Mutating a nanobody against an HTH hxlR-type protein

The target is an HTH hxlR-type domain-containing protein from Bacteroidota, possibly a single domain of it: MSRIKETSTNFENKNFILSECNETFAISVIRGQWTLLLCCQISLGKKRFSELRTAIPNITDRMLAHELKRMEQNKLITRTVYKEVPLRVEYELTSIAKELIPILEELGAWGKRHRGEIAHNQMSK

The starting binder is a nanobody, numbered sequentially along its chain rather than by an antibody scheme: QVQLVESGGGLVQAGGSLRLSCAASGFDLDPYESAWYRQAPGKEREWVAAIDGDGDETKYADSVKGRFTISRDNAKNTVYLQMNSLKPEDTAVYYCYVDSSPGYWGQGTQVTVSA

Backbone model:
Amino acid sequence: MSRIKETSTNFENKNFILSECNETFAISVIRGQWTLLLCCQISLGKKRFSELRTAIPNITDRMLAHELKRMEQNKLITRTVYKEVPLRVEYELTSIAKELIPILEELGAWGKRHRGEIAHNQMSK
Amino acid sequence: QVQLVESGGGLVQAGGSLRLSCAASGFDLDPYESAWYRQAPGKEREWVAAIDGDGDETKYADSVKGRFTISRDNAKNTVYLQMNSLKPEDTAVYYCYVDSSPGYWGQGTQVTVSA
């Protein structure tokens, strides 16, 4: 059985195969400059926008808001608005995201073991 | 200088409408949660409505649901409160709050609804 043709049909079949790959789907959910770090910080008990902003010195308020919105849309966090004076907004990991934490720790361990071999410049350290 | 300036208050008869504006200067509203509060004489300040930074999610106090609409226009750096079907019990000073770090309050605008 030969492979699929190279035309638009080949493109459609390639996209179908990629959409069925669970690893590719998982990467698409956690992909993002700040997603993994935010998961980690929230898992450590940070709940407020200001706490997360302080915990990640290189993130801007606009980047943080964008990433939190994306994480909420991907069901990694929930956002609760408390009707207080002044308003209080808190973020928490969902059960789906809590399942990711040990998986991300293993991914981090792999990264630690191989950083030197894979990275070409000193800024990667 | 960071400032929030509310406008659009005034005197209106019951059943009428007003649109409040909260214009921000010195910072961008875009990433931040914003809310309207109100305080009637002799009462505690109470939450009225809230809107997230891009305007996708809104929430309302039960006393104003269906009558008030919060919205935002990030290009104009302004949050709005459209108040319809006003009642005398809506009489209060209305305050804008932006949950930035640190949070900021406006000076307030008076809304008076006569019977």
């Amino acid at each position: 059985m030969s492979r699929i043709k190279e035309t638009s049909t080949n493109f459609e079949n390639k996209n179908f195969i990629l959409s069925e790959c669970n690893e590719t789907f998982a990467i698409s959910v956690i992909r993002g400059q700040w997603t993994l770090l935010l998961c980690c910080q929230i898992s450590l008990g940070k709940k407020r926008f200001s706490e997360l902003r302080t915990a990640i010195p290189n993130i801007t308020d606009r980047m943080l808001a964008h990433e939190l919105k994306r994480m909420e849309q991907n069901k990694l966090i929930t956002r609760t608005v408390y009707k207080e004076v002044p308003l209080r907004v808190e973020y928490e990991l969902t059960s789906i995201a809590k399942e990711l934490i040990p998986i991300l720790e293993e991914l981090g361990a792999w990264g630690k073991r191989h950083r030197g071999e894979i990275a070409h410049n000193q800024m990667s350290k | 200088q960071v400032q929030l300036v509310e406008s659009g208050g005034g005197l209106v008869q019951a059943g009428g409408s007003l649109r409040l504006s909260c214009a921000a200067s010195g910072f961008d509203l875009d990433p931040y949660e914003s809310a309207w509060y109100r305080q009637a004489p002799g009462k505690e300040r109470e939450w009225v409505a809230a809107i997230d930074g891009d305007g996708d999610e809104t929430k309302y106090a039960d006393s104003v649901k269906g009558r008030f609409t919060i919205s935002r226009d990030n290009a104009k750096n302004t949050v709005y409160l459209q108040m319809n079907s006003l009642k005398p019990e809506d009489t209060a000073v209305y305050y804008c709050y932006v949950d930035s770090s640190p949070g900021y309050w406006g000076q307030g605008t008076q809304v008076t609804v006569s019977a």

Every structure here, and every gain, loss or tie, is estimated by computation rather than measured.

What happens when the starting binder, the first baseline, takes Asp30→Glu in CDR1 with Tyr97→Trp and Asp99→Tyr in CDR3?

Prediction: The candidate ranks far lower. In the baseline, Asp30 forms a salt bridge with target Arg62, Tyr97 rests against target Pro86 and Leu87, and Asp99 grazes target Arg48. The mutant cannot be placed reliably, so its contacts cannot show which change is responsible.

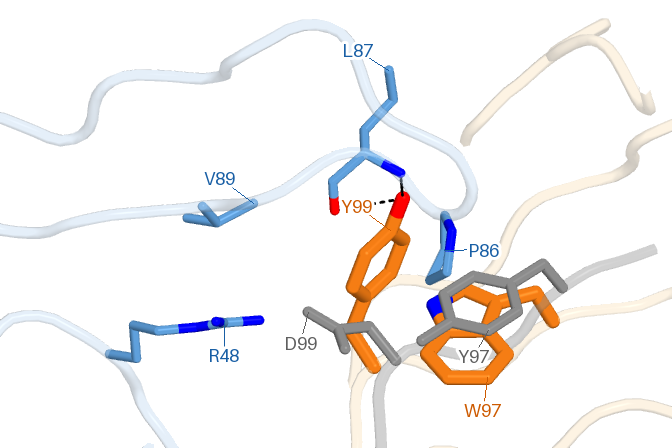
Asp99→Tyr and Tyr97→Trp near target Arg48, Pro86, Leu87 and Val89, with old side chains gray, new ones orange and target residues blue. In every panel, a dashed line is a polar contact in that particular model; only those that persist from model to model count as bonds in the text.

How does Asp30→Leu fare on its own?

Prediction: It ranks lower. Leucine still lies against target Arg62 but cannot pair with its charge. Elsewhere, binder Tyr32 reaches target Phe49 and binder Asp99 bridges to target Arg48, yet these gains apparently do not make up for the lost salt bridge.

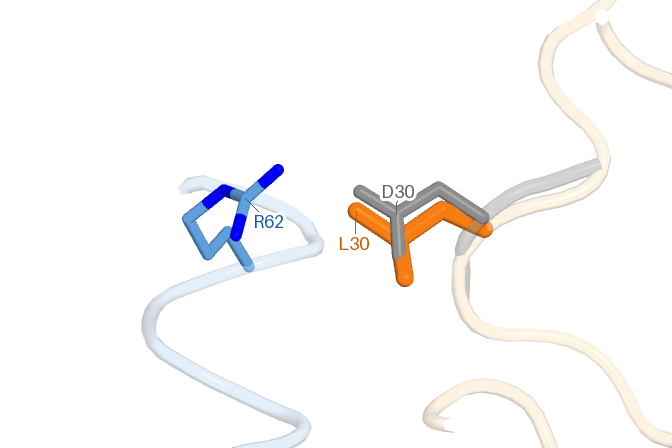
Asp30→Leu beside target Arg62, with the old binder overlaid on the new pose.

What about Ala35→Leu in CDR1 together with Asp56→Glu in CDR2?

Prediction: This pair ranks much lower. Before the change, Ala35 just brushes target Leu87 and Asp56 forms a salt bridge with target Lys69. Both replacements are longer and might crowd the interface, but no dependable pose emerges to confirm that.

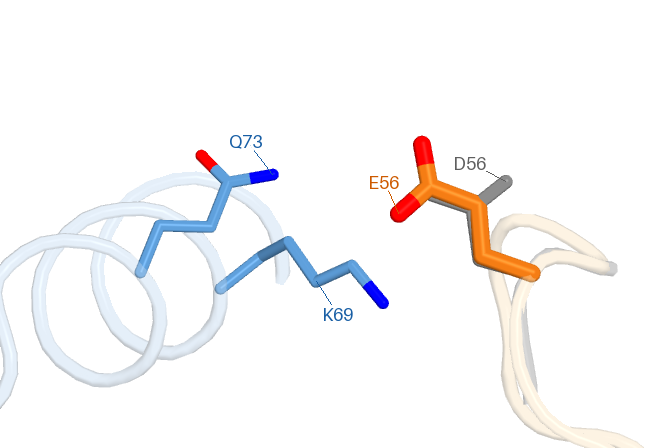
Asp56→Glu near target Lys69 and Gln73, with the variant overlaid on the earlier pose.

How does CDR3 respond to Asp99→Glu, Ser101→Phe and Pro102→Lys?

Prediction: The ranking falls sharply. Asp99 originally skims target Arg48, Leu87 and Val89, Ser101 skims target Phe49 and Ser50, and Pro102 has no lasting contact. The candidate's placement is uncertain, and those light contacts do not explain the fall.

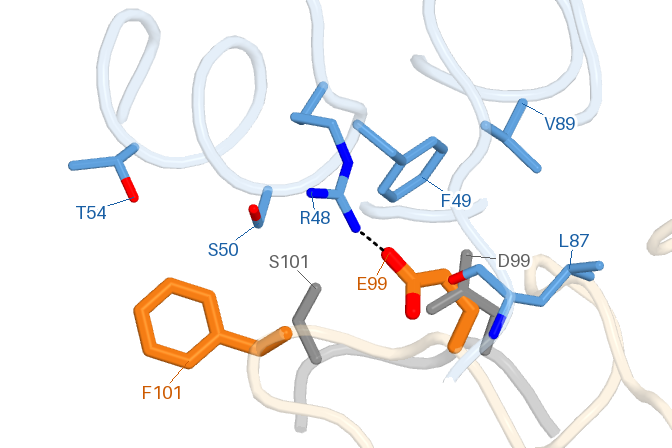
Asp99→Glu and Ser101→Phe near target Arg48, Phe49, Ser50 and Leu87.

What does Glu33→Asp do in CDR1?

Prediction: The candidate ranks higher and becomes the baseline. Aspartate keeps the salt bridge with target Arg79, on a strand, while giving up glutamate's packing against target Leu87 and Val89. Binder Asp28 also gains a bridge to target Arg62. The shorter acid may reach Arg79 with less of its polar side chain pressed against hydrophobic neighbors.

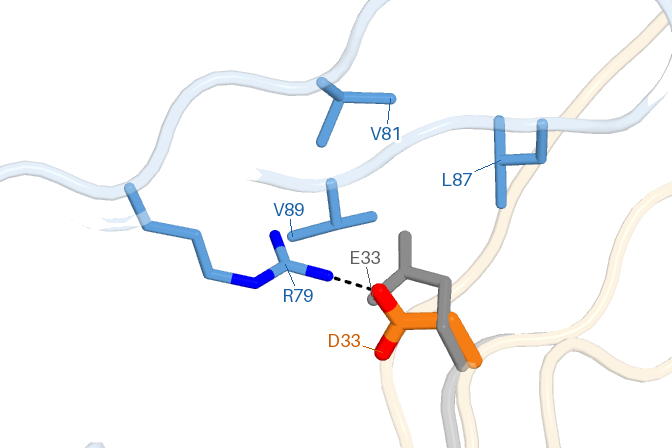
Glu33→Asp among target Arg79, Val81, Leu87 and Val89.

With Asp33 in place, what comes of Asp52→Ser and Glu57→Asp in CDR2?

Prediction: Together they rank higher, and both carry forward. Position 52 loses its salt bridge with target Lys69, and the serine only grazes target Arg79. Asp57 keeps the bridge to Arg79 but no longer sits close to the like charge of target Glu72. Relief of that repulsion may outweigh the lost bridge and some lost packing elsewhere, though neither mutation is tested alone.

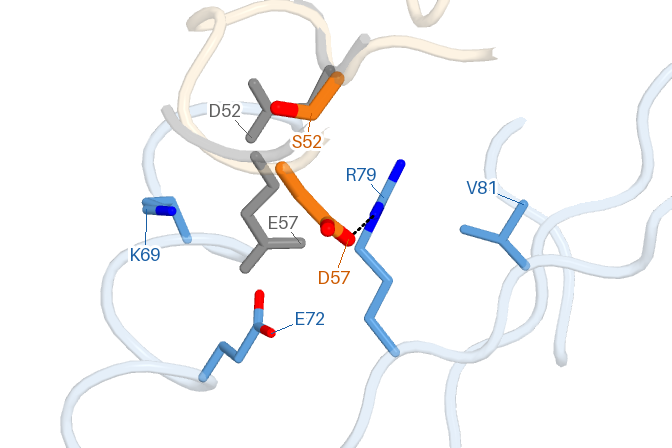
Glu57→Asp and Asp52→Ser near target Lys69, Glu72 and Arg79.

What is the effect of Tyr32→Arg in CDR1 with Asp99→Glu in CDR3?

Prediction: The result ranks lower than the baseline. Arg32 forms a salt bridge with target Asp61, replacing tyrosine's hydrogen bond and packing there, and Glu99 turns a faint contact with target Arg48 into a bridge. Added charge pairs do not guarantee a gain, perhaps because exposed charges are already well satisfied by water.

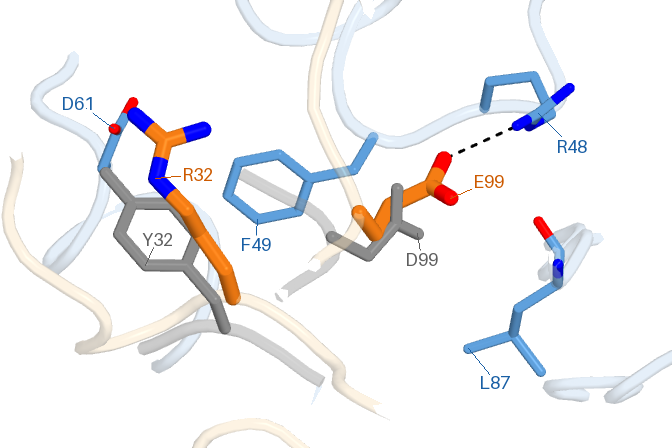
Tyr32→Arg and Asp99→Glu near target Arg48, Phe49 and Asp61.

Where does the single CDR1 mutation Pro31→Trp land?

Prediction: It ranks far below the baseline. Tryptophan lies against the same helical target residues as proline, Asp61 and Arg62, but neighboring binder Asp30 loses its bridge to Arg62. Exchanging a compact, rigid residue for a bulky one probably disturbs the way this loop sits.

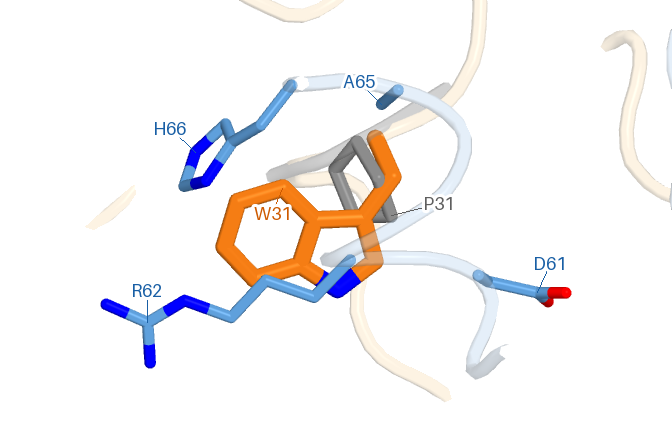
Pro31→Trp beside target Asp61, Arg62, Ala65 and His66.

What if Tyr32→Arg is combined with Ser52→Thr and Asp54→Leu in CDR2?

Prediction: This candidate ranks much lower. Arg32 again pairs with target Asp61, and Thr52 hydrogen-bonds to target Arg79. Leu54 settles against target Ala65, His66 and Lys69 at the cost of aspartate's salt bridge with Lys69. Losing that charge and the tyrosine ring may both matter, but their shares cannot be separated.

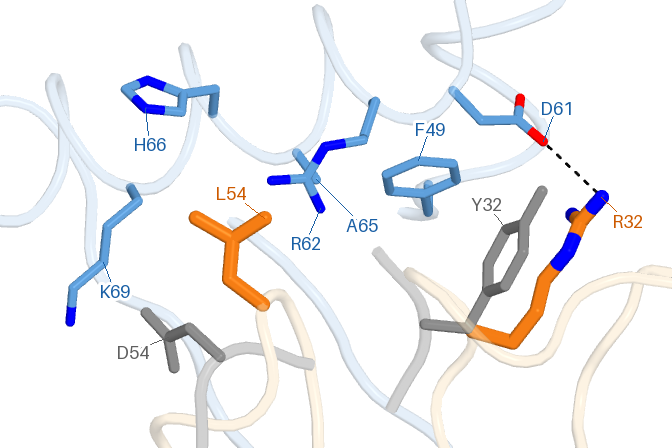
Asp54→Leu and Tyr32→Arg near target Asp61, Ala65, His66 and Lys69.

How do Pro31→Leu and Ser34→Gly in CDR1 fare alongside Asp56→Asn in CDR2?

Prediction: The three rank far lower. Leu31 keeps proline's contacts with target Asp61 and Arg62, Gly34 loses a slight touch on target Leu87, and neutral Asn56 gives up the bridge to target Lys69. A floppier CDR1 and the missing charge are both plausible causes.

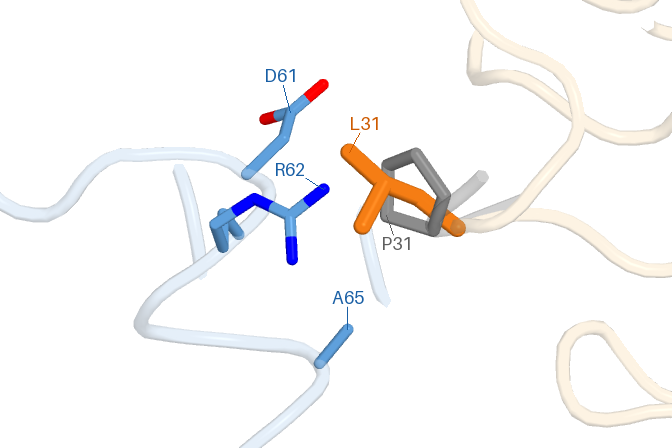
Pro31→Leu beside target Asp61, Arg62 and Ala65.

What follows from Tyr32→Phe and Asp33→Asn?

Prediction: A large drop in rank follows. Phe32 lies against target Phe49 and Asp61 but lacks the hydroxyl that hydrogen-bonds to Asp61. Asn33 reduces the salt bridge with target Arg79 to a hydrogen bond. Shapes hardly change, which suggests that the polar chemistry of one or both positions matters.

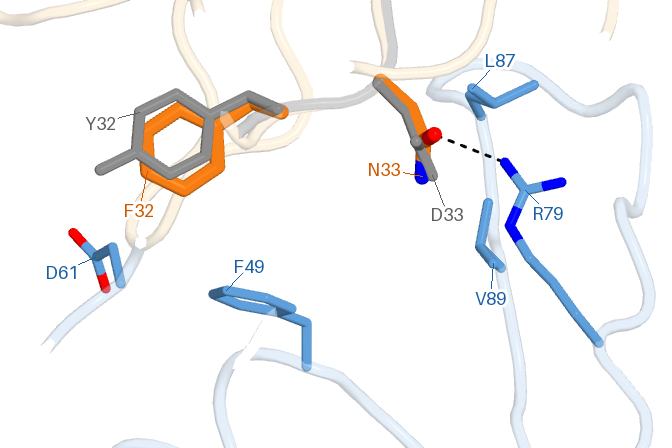
Tyr32→Phe and Asp33→Asn near target Phe49, Asp61 and Arg79.

What about Asp54→Ser, Tyr97→Ile and Asp99→Arg?

Prediction: The candidate ranks far lower. The mutations remove an acid paired with target Lys69, take away the ring resting on target Pro86 and Leu87, and put a positive charge at a position near target Arg48. Any of these could hurt, and there is no trustworthy pose to decide among them.

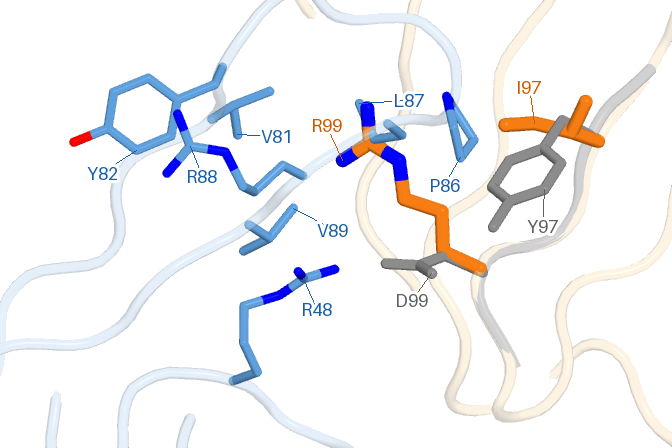
Asp99→Arg and Tyr97→Ile near target Arg48, Pro86 and Leu87, with the variant overlaid on the earlier pose.

How does CDR1 respond to Asp28→Trp, Tyr32→Asn and Ala35→Tyr?

Prediction: This set ranks much lower. In the baseline, Asp28 pairs with target Arg62, Tyr32 hydrogen-bonds to target Asp61, and Ala35 sits against target Leu87. The new contacts cannot be modelled reliably. Both candidates that enlarge Ala35 fare badly, hinting at limited room, though each carries other mutations.

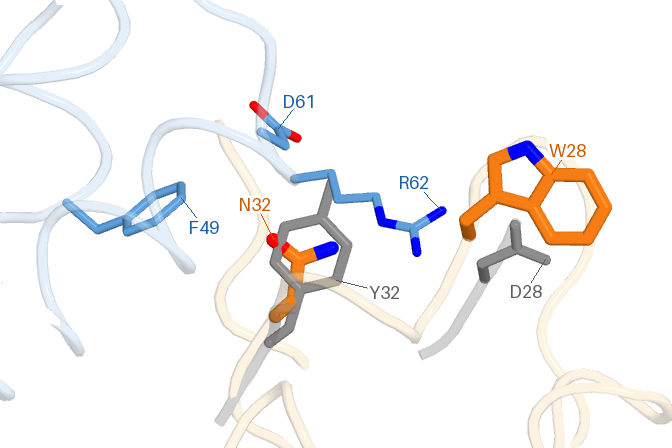
Tyr32→Asn and Asp28→Trp near target Phe49, Asp61 and Arg62.

What happens with Asp57→Thr and Tyr97→Trp?

Prediction: The ranking drops steeply. Threonine cannot reproduce Asp57's salt bridge with target Arg79, and tryptophan needs more room than the tyrosine lying on target Pro86 and Leu87. With the binder's placement unresolved, both explanations remain conjecture.

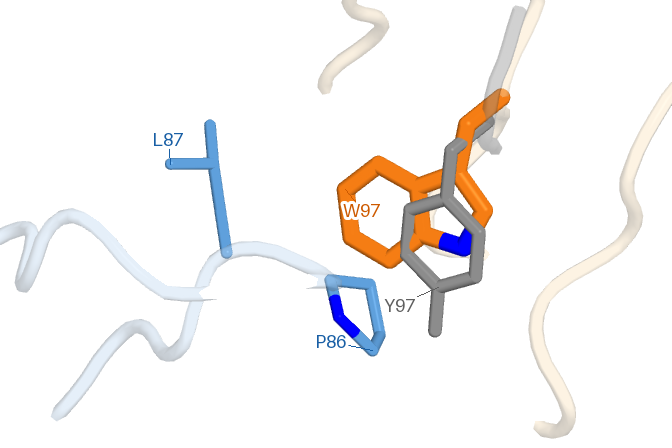
Tyr97→Trp beside target Pro86 and Leu87.

Where do Asp28→Thr and Leu29→Ile in CDR1, plus Pro102→Asp in CDR3, leave the design?

Prediction: It ranks about level, and the baseline stays. Thr28 gives up the bridge to target Arg62, while positions 29 and 102 make no lasting target contact before or after. Binder Pro31 gains contact with target Ala65. The bridge from position 28 seems dispensable, possibly because binder Asp30 also serves Arg62.

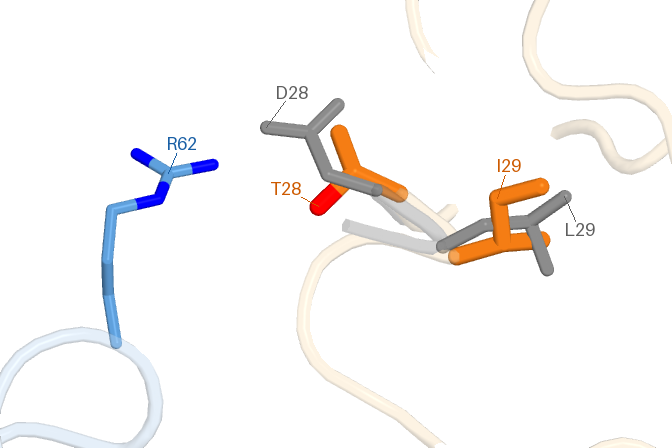
Asp28→Thr and Leu29→Ile near target Arg62.

What is the outcome of Pro31→Gln with Ser52→Leu?

Prediction: The pair ranks far lower. Gln31 touches target Ala65 instead of Asp61 and Arg62, and Leu52 presses against target Arg79 and Val81, where serine hardly makes contact. Leucine may intrude on the acids around Arg79, and losing proline fits the poor showing of the other replacements at position 31.

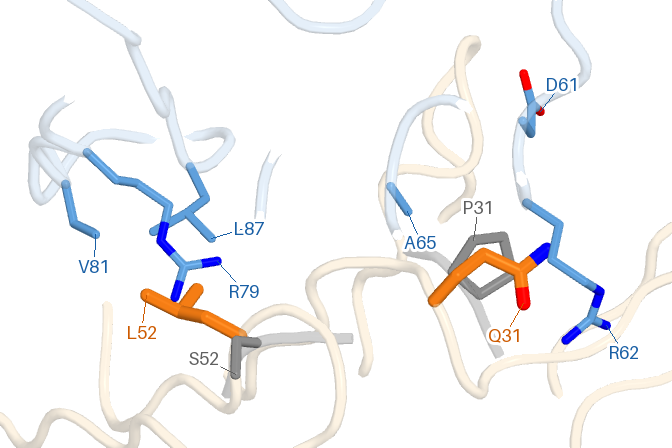
Pro31→Gln and Ser52→Leu near target Asp61, Arg62, Ala65, Arg79 and Val81.

How does Asp28→Thr fare with Gly53→Pro in CDR2 and Ser101→Ile in CDR3?

Prediction: The candidate ranks higher, and all three mutations join the baseline. Ile101 nestles against target Phe49, Ser50 and Arg53, where serine only brushes Ser50. Pro53 lightly meets target Arg79, and Thr28 trades its bridge to target Arg62 for a faint touch. Binder Tyr32 also gains target Phe49, Asp33 gains target Val89, and Asp99 bridges to target Arg48. New hydrophobic packing and a stiffer CDR2 are plausible contributors, but neither is isolated.

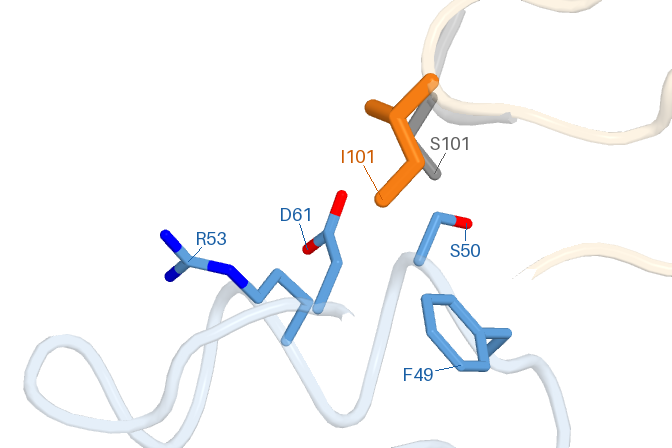
Ser101→Ile near target Phe49, Ser50, Arg53 and Asp61.

On this baseline, what do Tyr32→Arg, Asp33→Leu and Asp54→Glu do?

Prediction: They rank much lower. The original residues all hold the target: Tyr32 at Phe49 and Asp61, Asp33 at Arg79 and Val89, and Asp54 at Lys69. No convincing pose is found for the mutant, although leucine clearly cannot supply the charge that Arg79 pairs with.

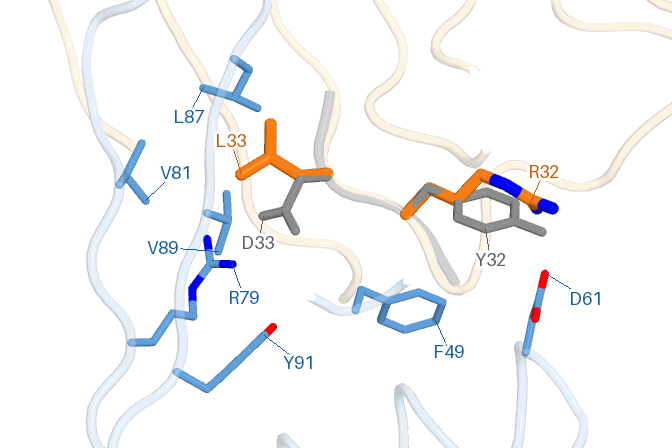
Asp33→Leu and Tyr32→Arg near target Phe49, Asp61, Arg79 and Val89, with the variant overlaid on the earlier pose.

Which design comes out best overall?

It carries Asp28→Thr, Glu33→Asp, Asp52→Ser, Gly53→Pro, Glu57→Asp and Ser101→Ile. It ranks far higher than the start, and its interface is predicted with confidence.

Final sequence: QVQLVESGGGLVQAGGSLRLSCAASGFTLDPYDSAWYRQAPGKEREWVAAISPDGDDTKYADSVKGRFTISRDNAKNTVYLQMNSLKPEDTAVYYCYVDSIPGYWGQGTQVTVSA

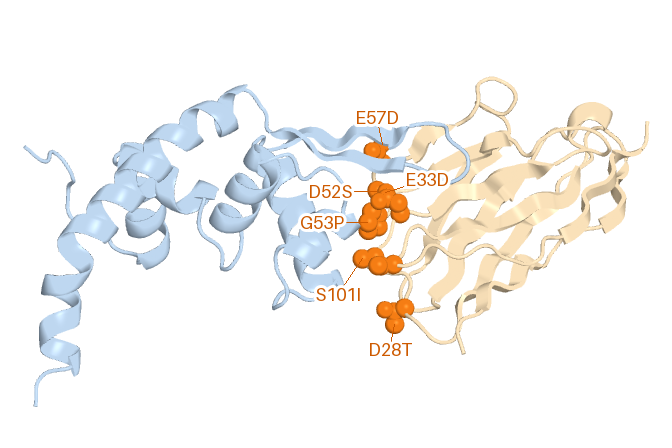
The final complex, with the target pale blue, the binder pale orange and side chains that differ from the start as orange spheres.

What does this target want from a binder?

The predictions favor short acids facing its basic residues: binder Asp30 for target Arg62, Asp33 and Asp57 for target Arg79, Asp54 and Asp56 for target Lys69, and Asp99 for target Arg48. The clearest evidence comes from the single mutations, where aspartate outranks leucine at position 30 and glutamate at 33. Not every bridge is needed, since the best design does without acids at 28 and 52.

Against the target's helices, the favored binder has compact Pro31 at Asp61 and Arg62, Tyr32 offering a ring to Phe49 and a hydroxyl to Asp61, and Ile101 on the patch from Phe49 to Arg53. The target's loop from Lys83 to Leu87 is held by binder Tyr97, small Ala35 and the framework residues Tyr37, Arg45, Trp47 and Trp105. Tyr37 also hydrogen-bonds to that loop's backbone, though these framework positions are never varied.

The predictions discourage replacing binder Pro31, Tyr32 or Tyr97, enlarging Ala35 or Ser52, neutralizing the acids that face target Arg79 and Lys69, and extending an acid toward target Glu72. Most of these cautions rest on combined mutations, so they are firmer as a pattern than for any one position.